# Side-chain changes in a minibinder against a fungal DUF952 protein

Target, a DUF952 domain-containing protein from Ophiocordyceps australis (possibly one domain of it): MAQINNVKFAFKIVSDPPPEPLPEIYPKSELDQSDGFVHLSTAIQVPLTADRFFAAHQTLWVLKLDFEKMADLVKWENDFPHLYSDFGAQHIVAVHKVERAHDHSWDETMHSAPWLE

Starting minibinder, 94 residues: SEEERLIEALVEALIEAVIRRLRREFPRYAVEEDPEIREAFEEERELLRRQLRGRRKEEREQILRIDFQFIMMAIEEIIRRRLRERDGGGGRRQ

Computed backbone of the complex, before any changes:
């Protein structure tokens, strides 16, 4: 709980290049639509989530989001941040394209990235 | 090495904790006898070893909490599918 209260950024992993320009409302994945919330990750969760759900991909985009602008609409369920709202360009502070070698995990590729904090 | 021994101990403790939780949630399911679940645990052990290598203690604790949830979700999905198959009806989602 105290550690969660210090969160400044949350992250969204996507497997397709983000739209240019970034839209006011970012398109939800089928999973997000089905669940009724946007699946987000904390910085330490990003590489772990990528290895479990994006193992078949060699390129990902990680959207860095301003958590302060959405915190009131985030529920922490099983230690994962779930956003019960739309997000878009106003929340996105950075977009990080990440490419991994086929013999490297996402964790080996990105856990030490300086933007992943 | 000492790090490798620590990691193996942490990995086995996590898997054991998952098994204990699954026994409480699915008391009539023979979790340890399901070959698909055994294969899933082997895959998770390998991934955990890679994730925990070279990490500080505090980071390892966070990783283990996160992975506990991921592993629970994966195994529960296997169990629910198996139970649907045993009841003679294909599981359907809306």
């Amino acid at each position: 709980m105290a550690q969660i209260n210090n969160v400044k950024f949350a992250f969204k992993i996507v497997s397709d290049p983000p739209p240019e320009p970034l839209p006011e409302i970012y398109p939800k994945s089928e999973l997000d639509q089905s669940d009724g919330f946007v699946h987000l990750s904390t910085a330490i969760q990003v590489p772990l989530t990528a290895d479990r759900f994006f193992a078949a991909h060699q390129t990902l985009w990680v959207l860095k989001l301003d958590f302060e602008k959405m915190a009131d609409l985030v529920k922490w369920e099983n230690d994962f941040p779930h956003l019960y709202s739309d997000f878009g360009a106003q929340h996105i502070v950075a977009v990080h394209k990440v490419e991994r070698a086929h013999d490297h995990s996402w964790d080996e590729t990105m856990h030490s990235a300086p933007w992943l904090e | 090495s000492e790090e490798e021994r620590l990691i193996e101990a942490l990995v086995e403790a996590l898997i054991e904790a998952v098994i204990r939780r699954l026994r409480r949630e699915f008391p009539r399911y023979a979790v340890e006898e399901d070959p698909e679940i055994r294969e899933a645990f082997e895959e998770e052990r390998e991934l955990l070893r890679r994730q925990l290598r070279g990490r500080r203690k505090e980071e390892r604790e966070q990783i283990l909490r996160i992975d506990f949830q991921f592993i629970m979700m994966a195994i529960e999905e296997i169990i629910r599918r198996r139970l649907r198959e045993r009841d003679g009806g294909g599981g359907r989602r809306q």

The site centred on a helical stretch of the target bearing Ile44, Gln45, Leu48, Thr49, Arg52 and Phe53. Target Asn78, Asp79 and Phe80 formed one flank, and Asp107, Glu108 and His111 another. The binder met this surface with helices 2 and 3 and the loop between them.

All structures and binding outcomes here were predicted by a computer model, and none was measured. Every swap was made in the binder, and each mutant was compared with the parent sequence, meaning the best design up to that point.

## Helix 3 and the central target helix

The first mutant, p.Asp67Asn, altered an aspartate that formed a salt bridge with target Arg52. The swap was predicted to be harmless but no improvement, and it was not kept. Asparagine hydrogen-bonded to the same arginine, suggesting that a neutral polar partner could suffice here.

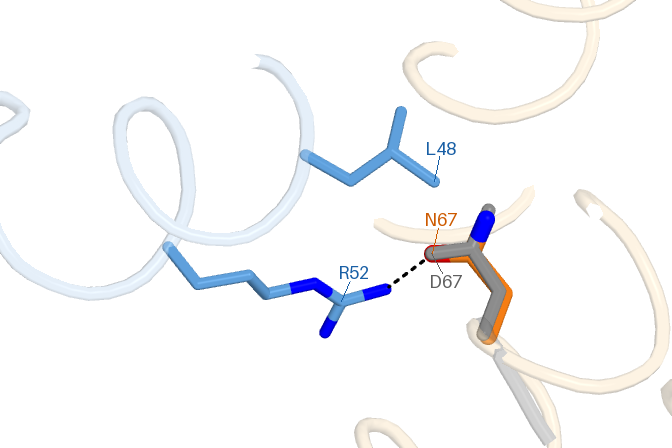
The p.Asp67Asn swap beside target Leu48 and Arg52, with the old side chain in gray, the new one in orange and target residues in blue. Each close-up shows one of several predicted models, with close polar atoms joined by dashes; only those that persist from model to model count as bonds in the text.

Binder Ile71 only grazed target Arg52, and p.Ile71Trp put a large ring in its place. This mutant was less likely to bind, by the model. Tryptophan was just as peripheral, so the contacts did not explain the loss.

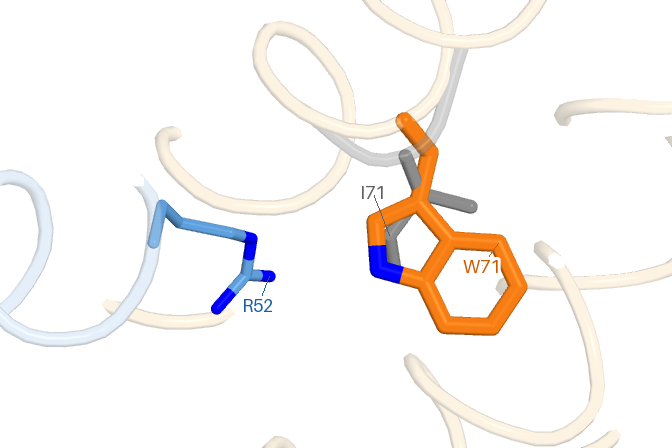
The p.Ile71Trp swap with target Arg52.

In p.Gln62Arg, the residue replaced was a glutamine resting against target Ile44. The swap was predicted to stabilize the complex greatly, and the mutant became the parent sequence. Arginine kept the Ile44 contact, reached target His111 and formed a salt bridge with target Asp107. Its long hydrocarbon stem and charged tip probably suited a spot where nonpolar surface adjoined an acid.

The pose also shifted. Binder Gln69 gained a hydrogen bond to target Gln45 and contact with Asp79, and binder Met73 met target Asn78. Binder Arg50, Gln51 and Arg55 let go of target Glu108, Leu48 and His111, respectively.

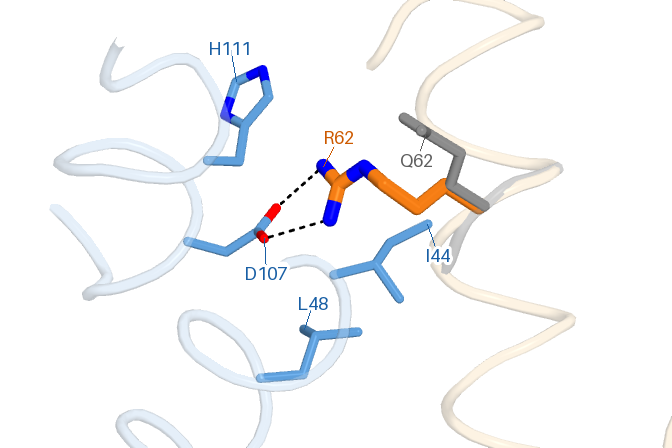
The p.Gln62Arg swap with target Ile44, Leu48, Asp107 and His111, the old binder laid onto the new pose.

The double mutant p.Glu44Val/p.Asp67Asn removed both binder acids that paired with target Arg52. By the model, it was far less likely to bind. Valine found no lasting contact, and asparagine merely brushed target Leu48 and Arg52. Since p.Asp67Asn alone had been tolerated in the earlier parent sequence, the likely cause was the loss of Glu44 or of both charges together.

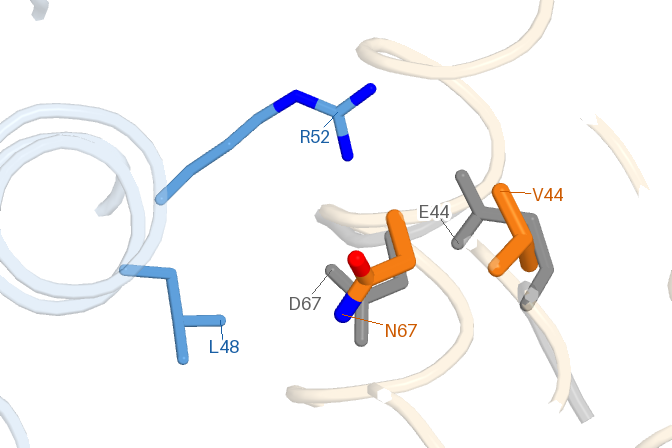
The p.Glu44Val/p.Asp67Asn swaps with target Leu48 and Arg52.

Next, p.Gln69Phe replaced a glutamine that hydrogen-bonded to target Gln45 and lay against Asp79 and Phe80. It was predicted to be very harmful. The ring touched target Asn78 and Asp79, but the hydrogen bond and the Phe80 contact were gone. This largely polar flank apparently suited an amide better than a bulky hydrophobe.

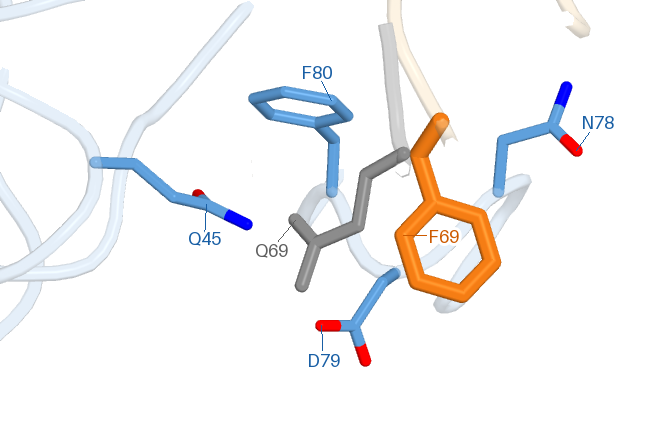
The p.Gln69Phe swap among target Gln45, Asn78, Asp79 and Phe80.

## The patch around target Phe53

Binder Phe70 sat amid target Leu48, Thr49, Arg52, Phe53 and Phe80, and p.Phe70Leu made it smaller. The mutant was more likely to bind, by the model, and was adopted as the parent sequence. Leucine touched the same residues, but the binder moved. Its Leu47 met target Asp51, its Arg50 regained target Glu108, and its Gln51 returned to target Leu48. In exchange, binder Arg62 left target Asp107 and His111, and binder Gln69 lost its hydrogen bond. The smaller hydrophobe may have let helix 2 settle more closely.

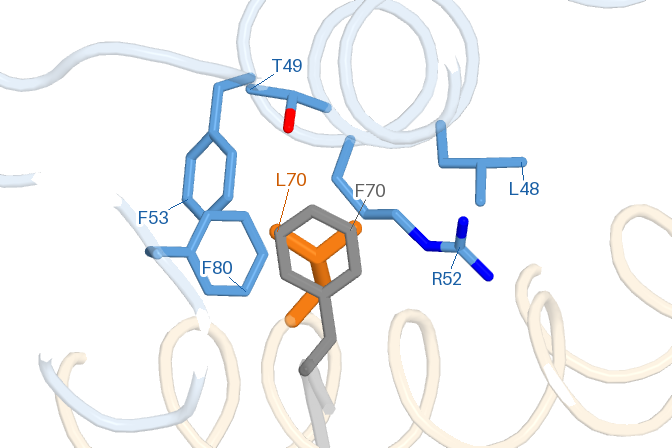
The p.Phe70Leu swap amid target Leu48, Thr49, Arg52, Phe53 and Phe80.

With p.Leu70Gln, the leucine in that same patch gave way to a polar residue of similar size. This was predicted to destabilize the complex severely. The model could no longer place the binder with confidence, so no contacts could be assigned. Burying an amide against leucine and phenylalanine side chains was probably too costly.

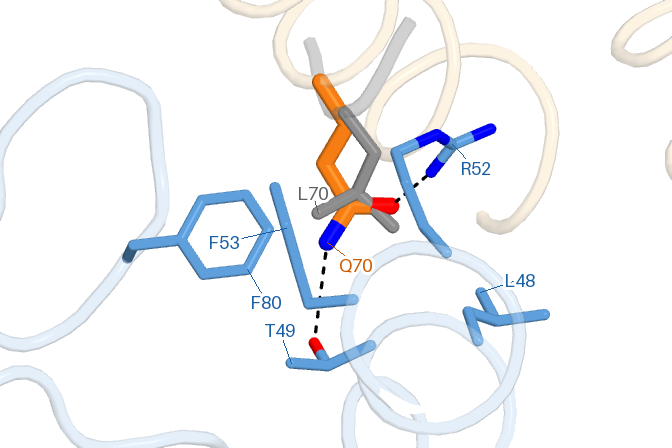
The p.Leu70Gln swap with target Leu48, Thr49, Arg52, Phe53 and Phe80.

The pair p.Arg65Lys/p.Ala74Gly changed an arginine with no persistent target contact and an alanine at the fringe of target Phe53. Together the swaps were predicted to be helpful, and both passed into the parent sequence. Lysine formed a salt bridge with target Asp79, while glycine made no lasting contact. The new charge pair was a plausible cause, although this mutant could not separate the two swaps.

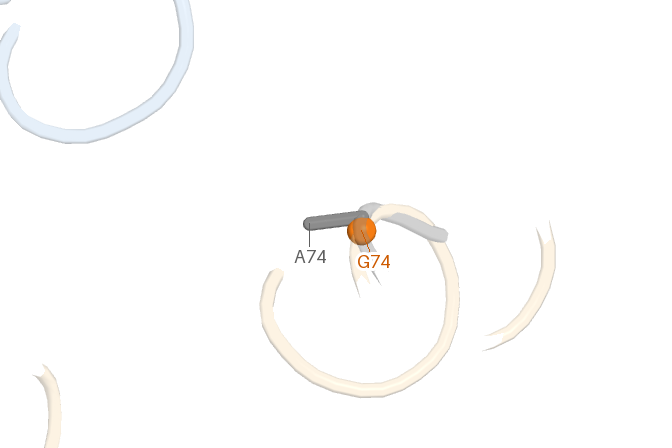
The p.Ala74Gly swap, with no target residue near enough to be drawn.

In this new background, p.Leu70Phe restored the ring where leucine touched target Leu48, Thr49, Arg52, Phe53 and Phe80. The model rated the mutant less likely to bind. Its local partners were unchanged, but the pose shifted again. Binder Arg62 recovered target Asp107 and His111, and binder Gln69 its bond to target Gln45. Binder Leu47 lost target Asp51, and binder Arg50 lost both target Glu108 and a hydrogen bond to the Asp103 backbone. Size at position 70 thus seemed to choose between two poses, with the one that engaged helix 2 more fully being favored.

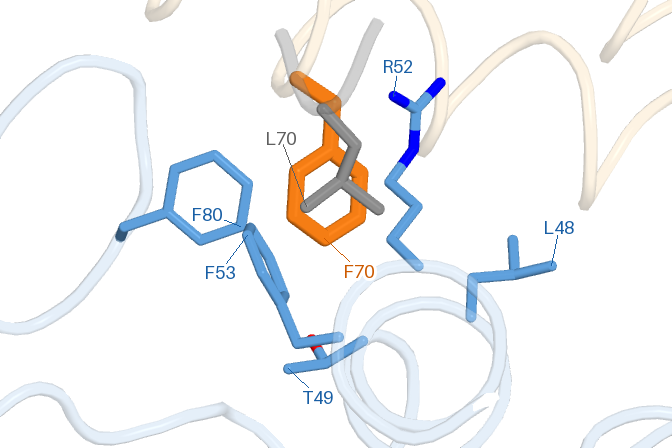
The p.Leu70Phe swap amid target Leu48, Thr49, Arg52, Phe53 and Phe80.

## Helix 2 and the edges of the site

The mutant p.Gln51His/p.Arg55Leu altered a glutamine lying on target Leu48 and an arginine paired with target Asp107. It was about as likely to bind as the parent sequence, by the model, and was set aside. Histidine kept Leu48, touched target Asp107 and hydrogen-bonded to target Asp51, while binder Ile63 gained contact with target Ile44. Leucine held nothing steadily. The gains may have offset the lost salt bridge, or that bridge may have mattered little.

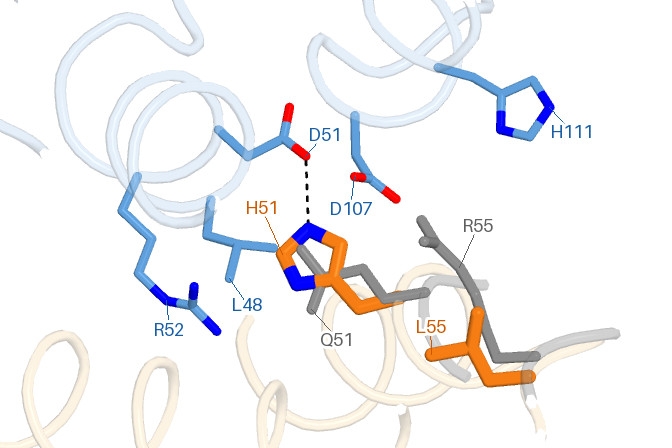
The p.Gln51His/p.Arg55Leu swaps with target Leu48, Asp51, Arg52, Asp107 and His111.

Binder Glu44, which both leaned on target Arg52 and paired with its charge, was changed alone in p.Glu44Trp. Considerable harm was predicted. Tryptophan still lay against the arginine but could form no salt bridge, and binder Asp67 stopped packing against it. Taken with the earlier valine mutant, this suggested that position 44 needed the negative charge, for which bulk was no substitute.

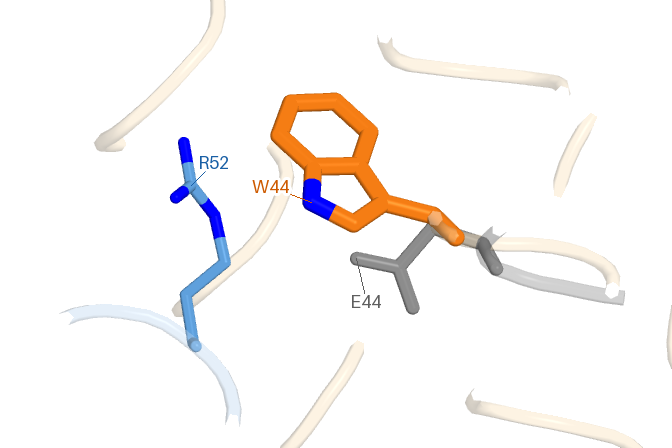
The p.Glu44Trp swap beside target Arg52.

The swap p.Lys65Ala shortened the lysine that paired with target Asp79. It was predicted to destabilize the complex. Alanine had no steady hold on the target, which supported a real contribution from the lysine's salt bridge, though it left the role of binder Gly74 open.

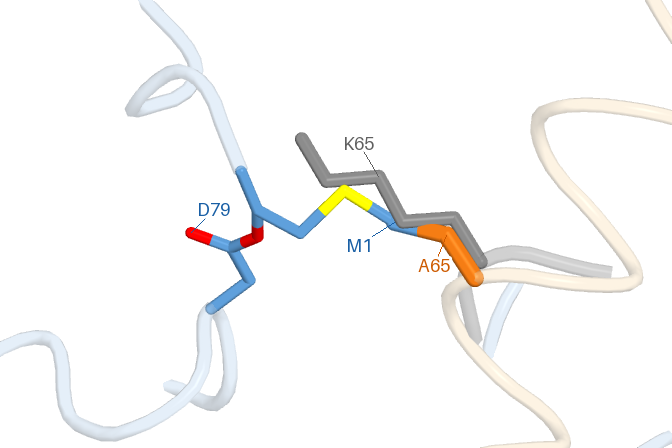
The p.Lys65Ala swap with target Met1 and Asp79.

Binder Met73 lay against target Phe53 before p.Met73Arg gave that position a charge. The predicted effect was neutral, and the parent sequence stood. Arginine kept Phe53 and also reached target His39. Either long, flexible side chain could apparently cover this edge of the patch.

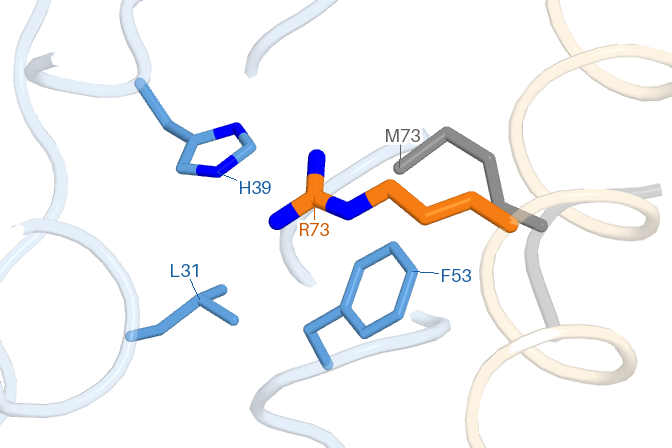
The p.Met73Arg swap with target Leu31, His39 and Phe53.

In p.Glu39Arg, the charge was reversed at a helix 2 residue with no regular target partner. This was predicted to be harmless, without benefit, and was not retained. Arginine also stayed clear of the target, as would be expected of a position outside the interface.

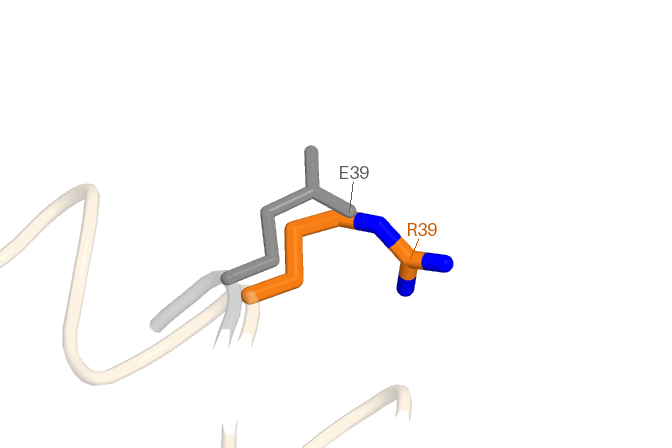
The p.Glu39Arg swap, with no target residue within drawing range.

## The surface around target Ile44 and Leu48

The mutant p.Leu47Phe/p.Ile66Val enlarged a leucine touching target Asp51 and Arg52, and trimmed an isoleucine touching target Ile44, Gln45 and Leu48. By the model, binding became less likely. Both positions kept their partners, and phenylalanine added Leu48, but the pose moved. Binder Gln51 hydrogen-bonded to target Asp51, and binder Arg62 returned to target Asp107 and His111. Binder Arg50 lost target Asp103 and Glu108, and binder Asp67 no longer packed against target Arg52. The resemblance to the p.Leu70Phe pose suggested a similar cost, though neither swap could be singled out.

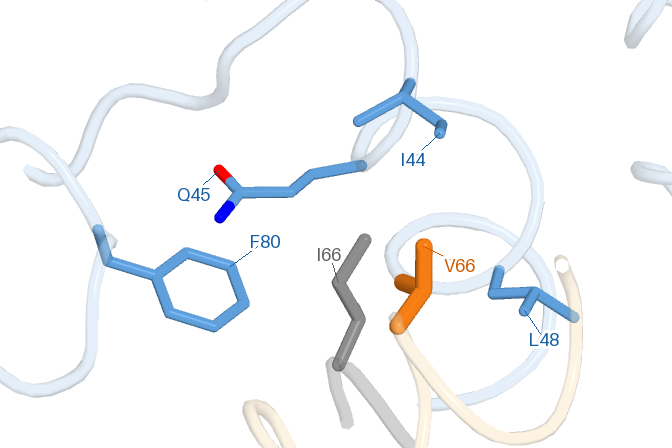
The p.Ile66Val swap with target Ile44, Gln45, Leu48 and Phe80.

In p.Arg62Phe/p.Ile71Gln, the residues replaced were an arginine resting on target Ile44 and an isoleucine just within reach of target Arg52. The pair was predicted to be highly destabilizing. No reliable pose emerged. Losing arginine was a reasonable suspect, given its earlier benefit, but position 71 had also proved sensitive and might have contributed.

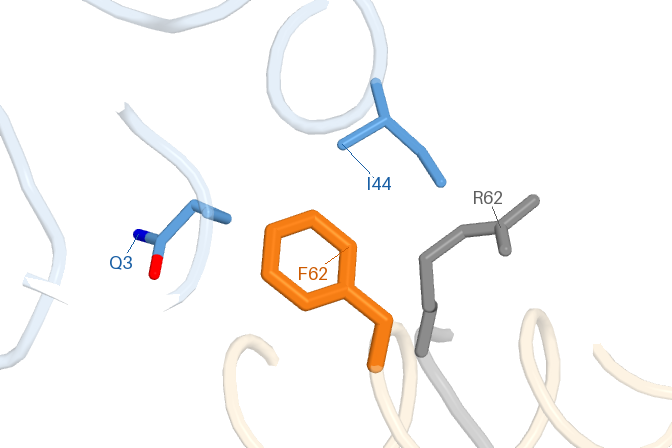
The p.Arg62Phe swap with target Gln3 and Ile44.

Binder Ile66, spanning target Ile44, Gln45 and Leu48, was changed by itself in p.Ile66Met. The model made this mutant much less likely to bind. Methionine kept Gln45 and Leu48 but lost Ile44. Its flexible, unbranched chain probably fitted the surface less well than the compact isoleucine.

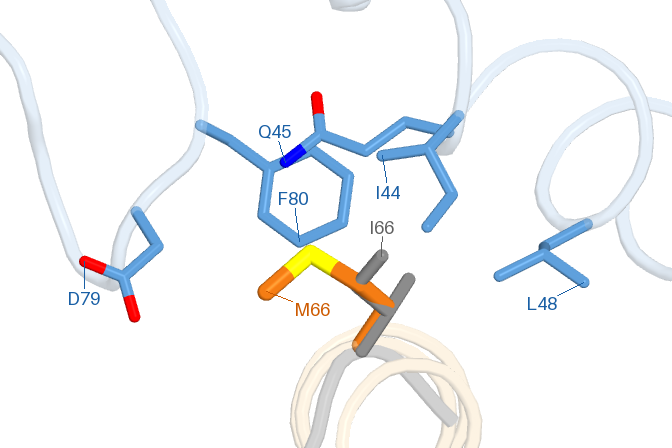
The p.Ile66Met swap with target Ile44, Gln45, Leu48, Asp79 and Phe80.

The mutant p.Arg55Tyr/p.Ile66Leu replaced the arginine paired with target Asp107 and the isoleucine on target Ile44, Gln45 and Leu48. The combination was predicted to be harmful. Tyrosine lay against Asp107 and hydrogen-bonded to it, leucine kept the isoleucine's partners, and binder Ile63 gained target Ile44. The lost charge pair or leucine's different branching could have been responsible, and the contacts did not settle which.

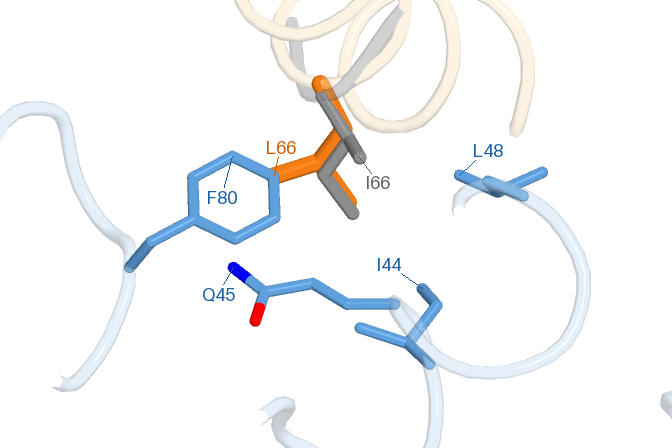
The p.Arg55Tyr/p.Ile66Leu swaps, shown at position 66 with target Ile44, Gln45, Leu48 and Phe80.

## What the target favored

The best design carried p.Gln62Arg/p.Arg65Lys/p.Phe70Leu/p.Ala74Gly. It had a confidently modelled interface and was far more likely to bind than the starting design, by the model.

Final sequence: SEEERLIEALVEALIEAVIRRLRREFPRYAVEEDPEIREAFEEERELLRRQLRGRRKEERERILKIDFQLIMMGIEEIIRRRLRERDGGGGRRQ

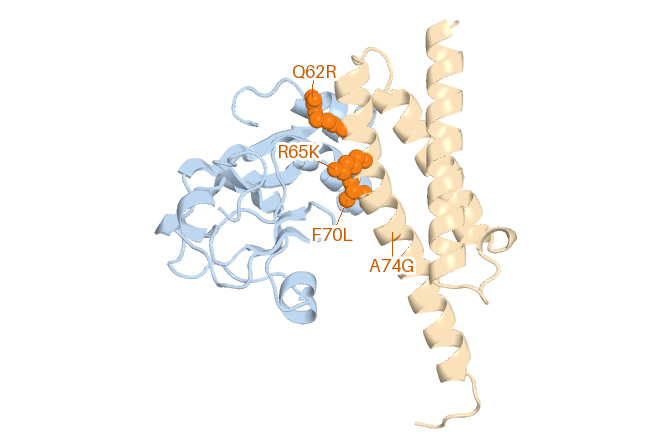
The final complex, with the target in pale blue, the binder in pale orange and side chains that differ from the start as orange spheres.

The predictions favored a closely fitted nonpolar centre. Binder position 70 did best with leucine against target Leu48, Phe53 and Phe80, worse with phenylalanine and far worse with glutamine. Position 66 did best with isoleucine across target Ile44 and Leu48. Methionine there was strongly disfavored, while valine and leucine appeared only in weaker double mutants.

Around that centre, the predictions favored an acid at binder position 44 for target Arg52, lysine at 65 for target Asp79, and glutamine at 69 beside target Asn78 and Phe80. Arginine was preferred at 62, against target Ile44, even though its salt bridge was absent from the final pose. That pose instead linked binder Arg50 to target Asp103 and Glu108.

Binder positions 39 and 73 tolerated arginine, and 67 tolerated asparagine while Glu44 was present. The changes to avoid, by the model, were stripping the acids from around target Arg52, putting a polar residue in the nonpolar centre, and placing large aromatic rings at binder positions 44, 69, 70 or 71.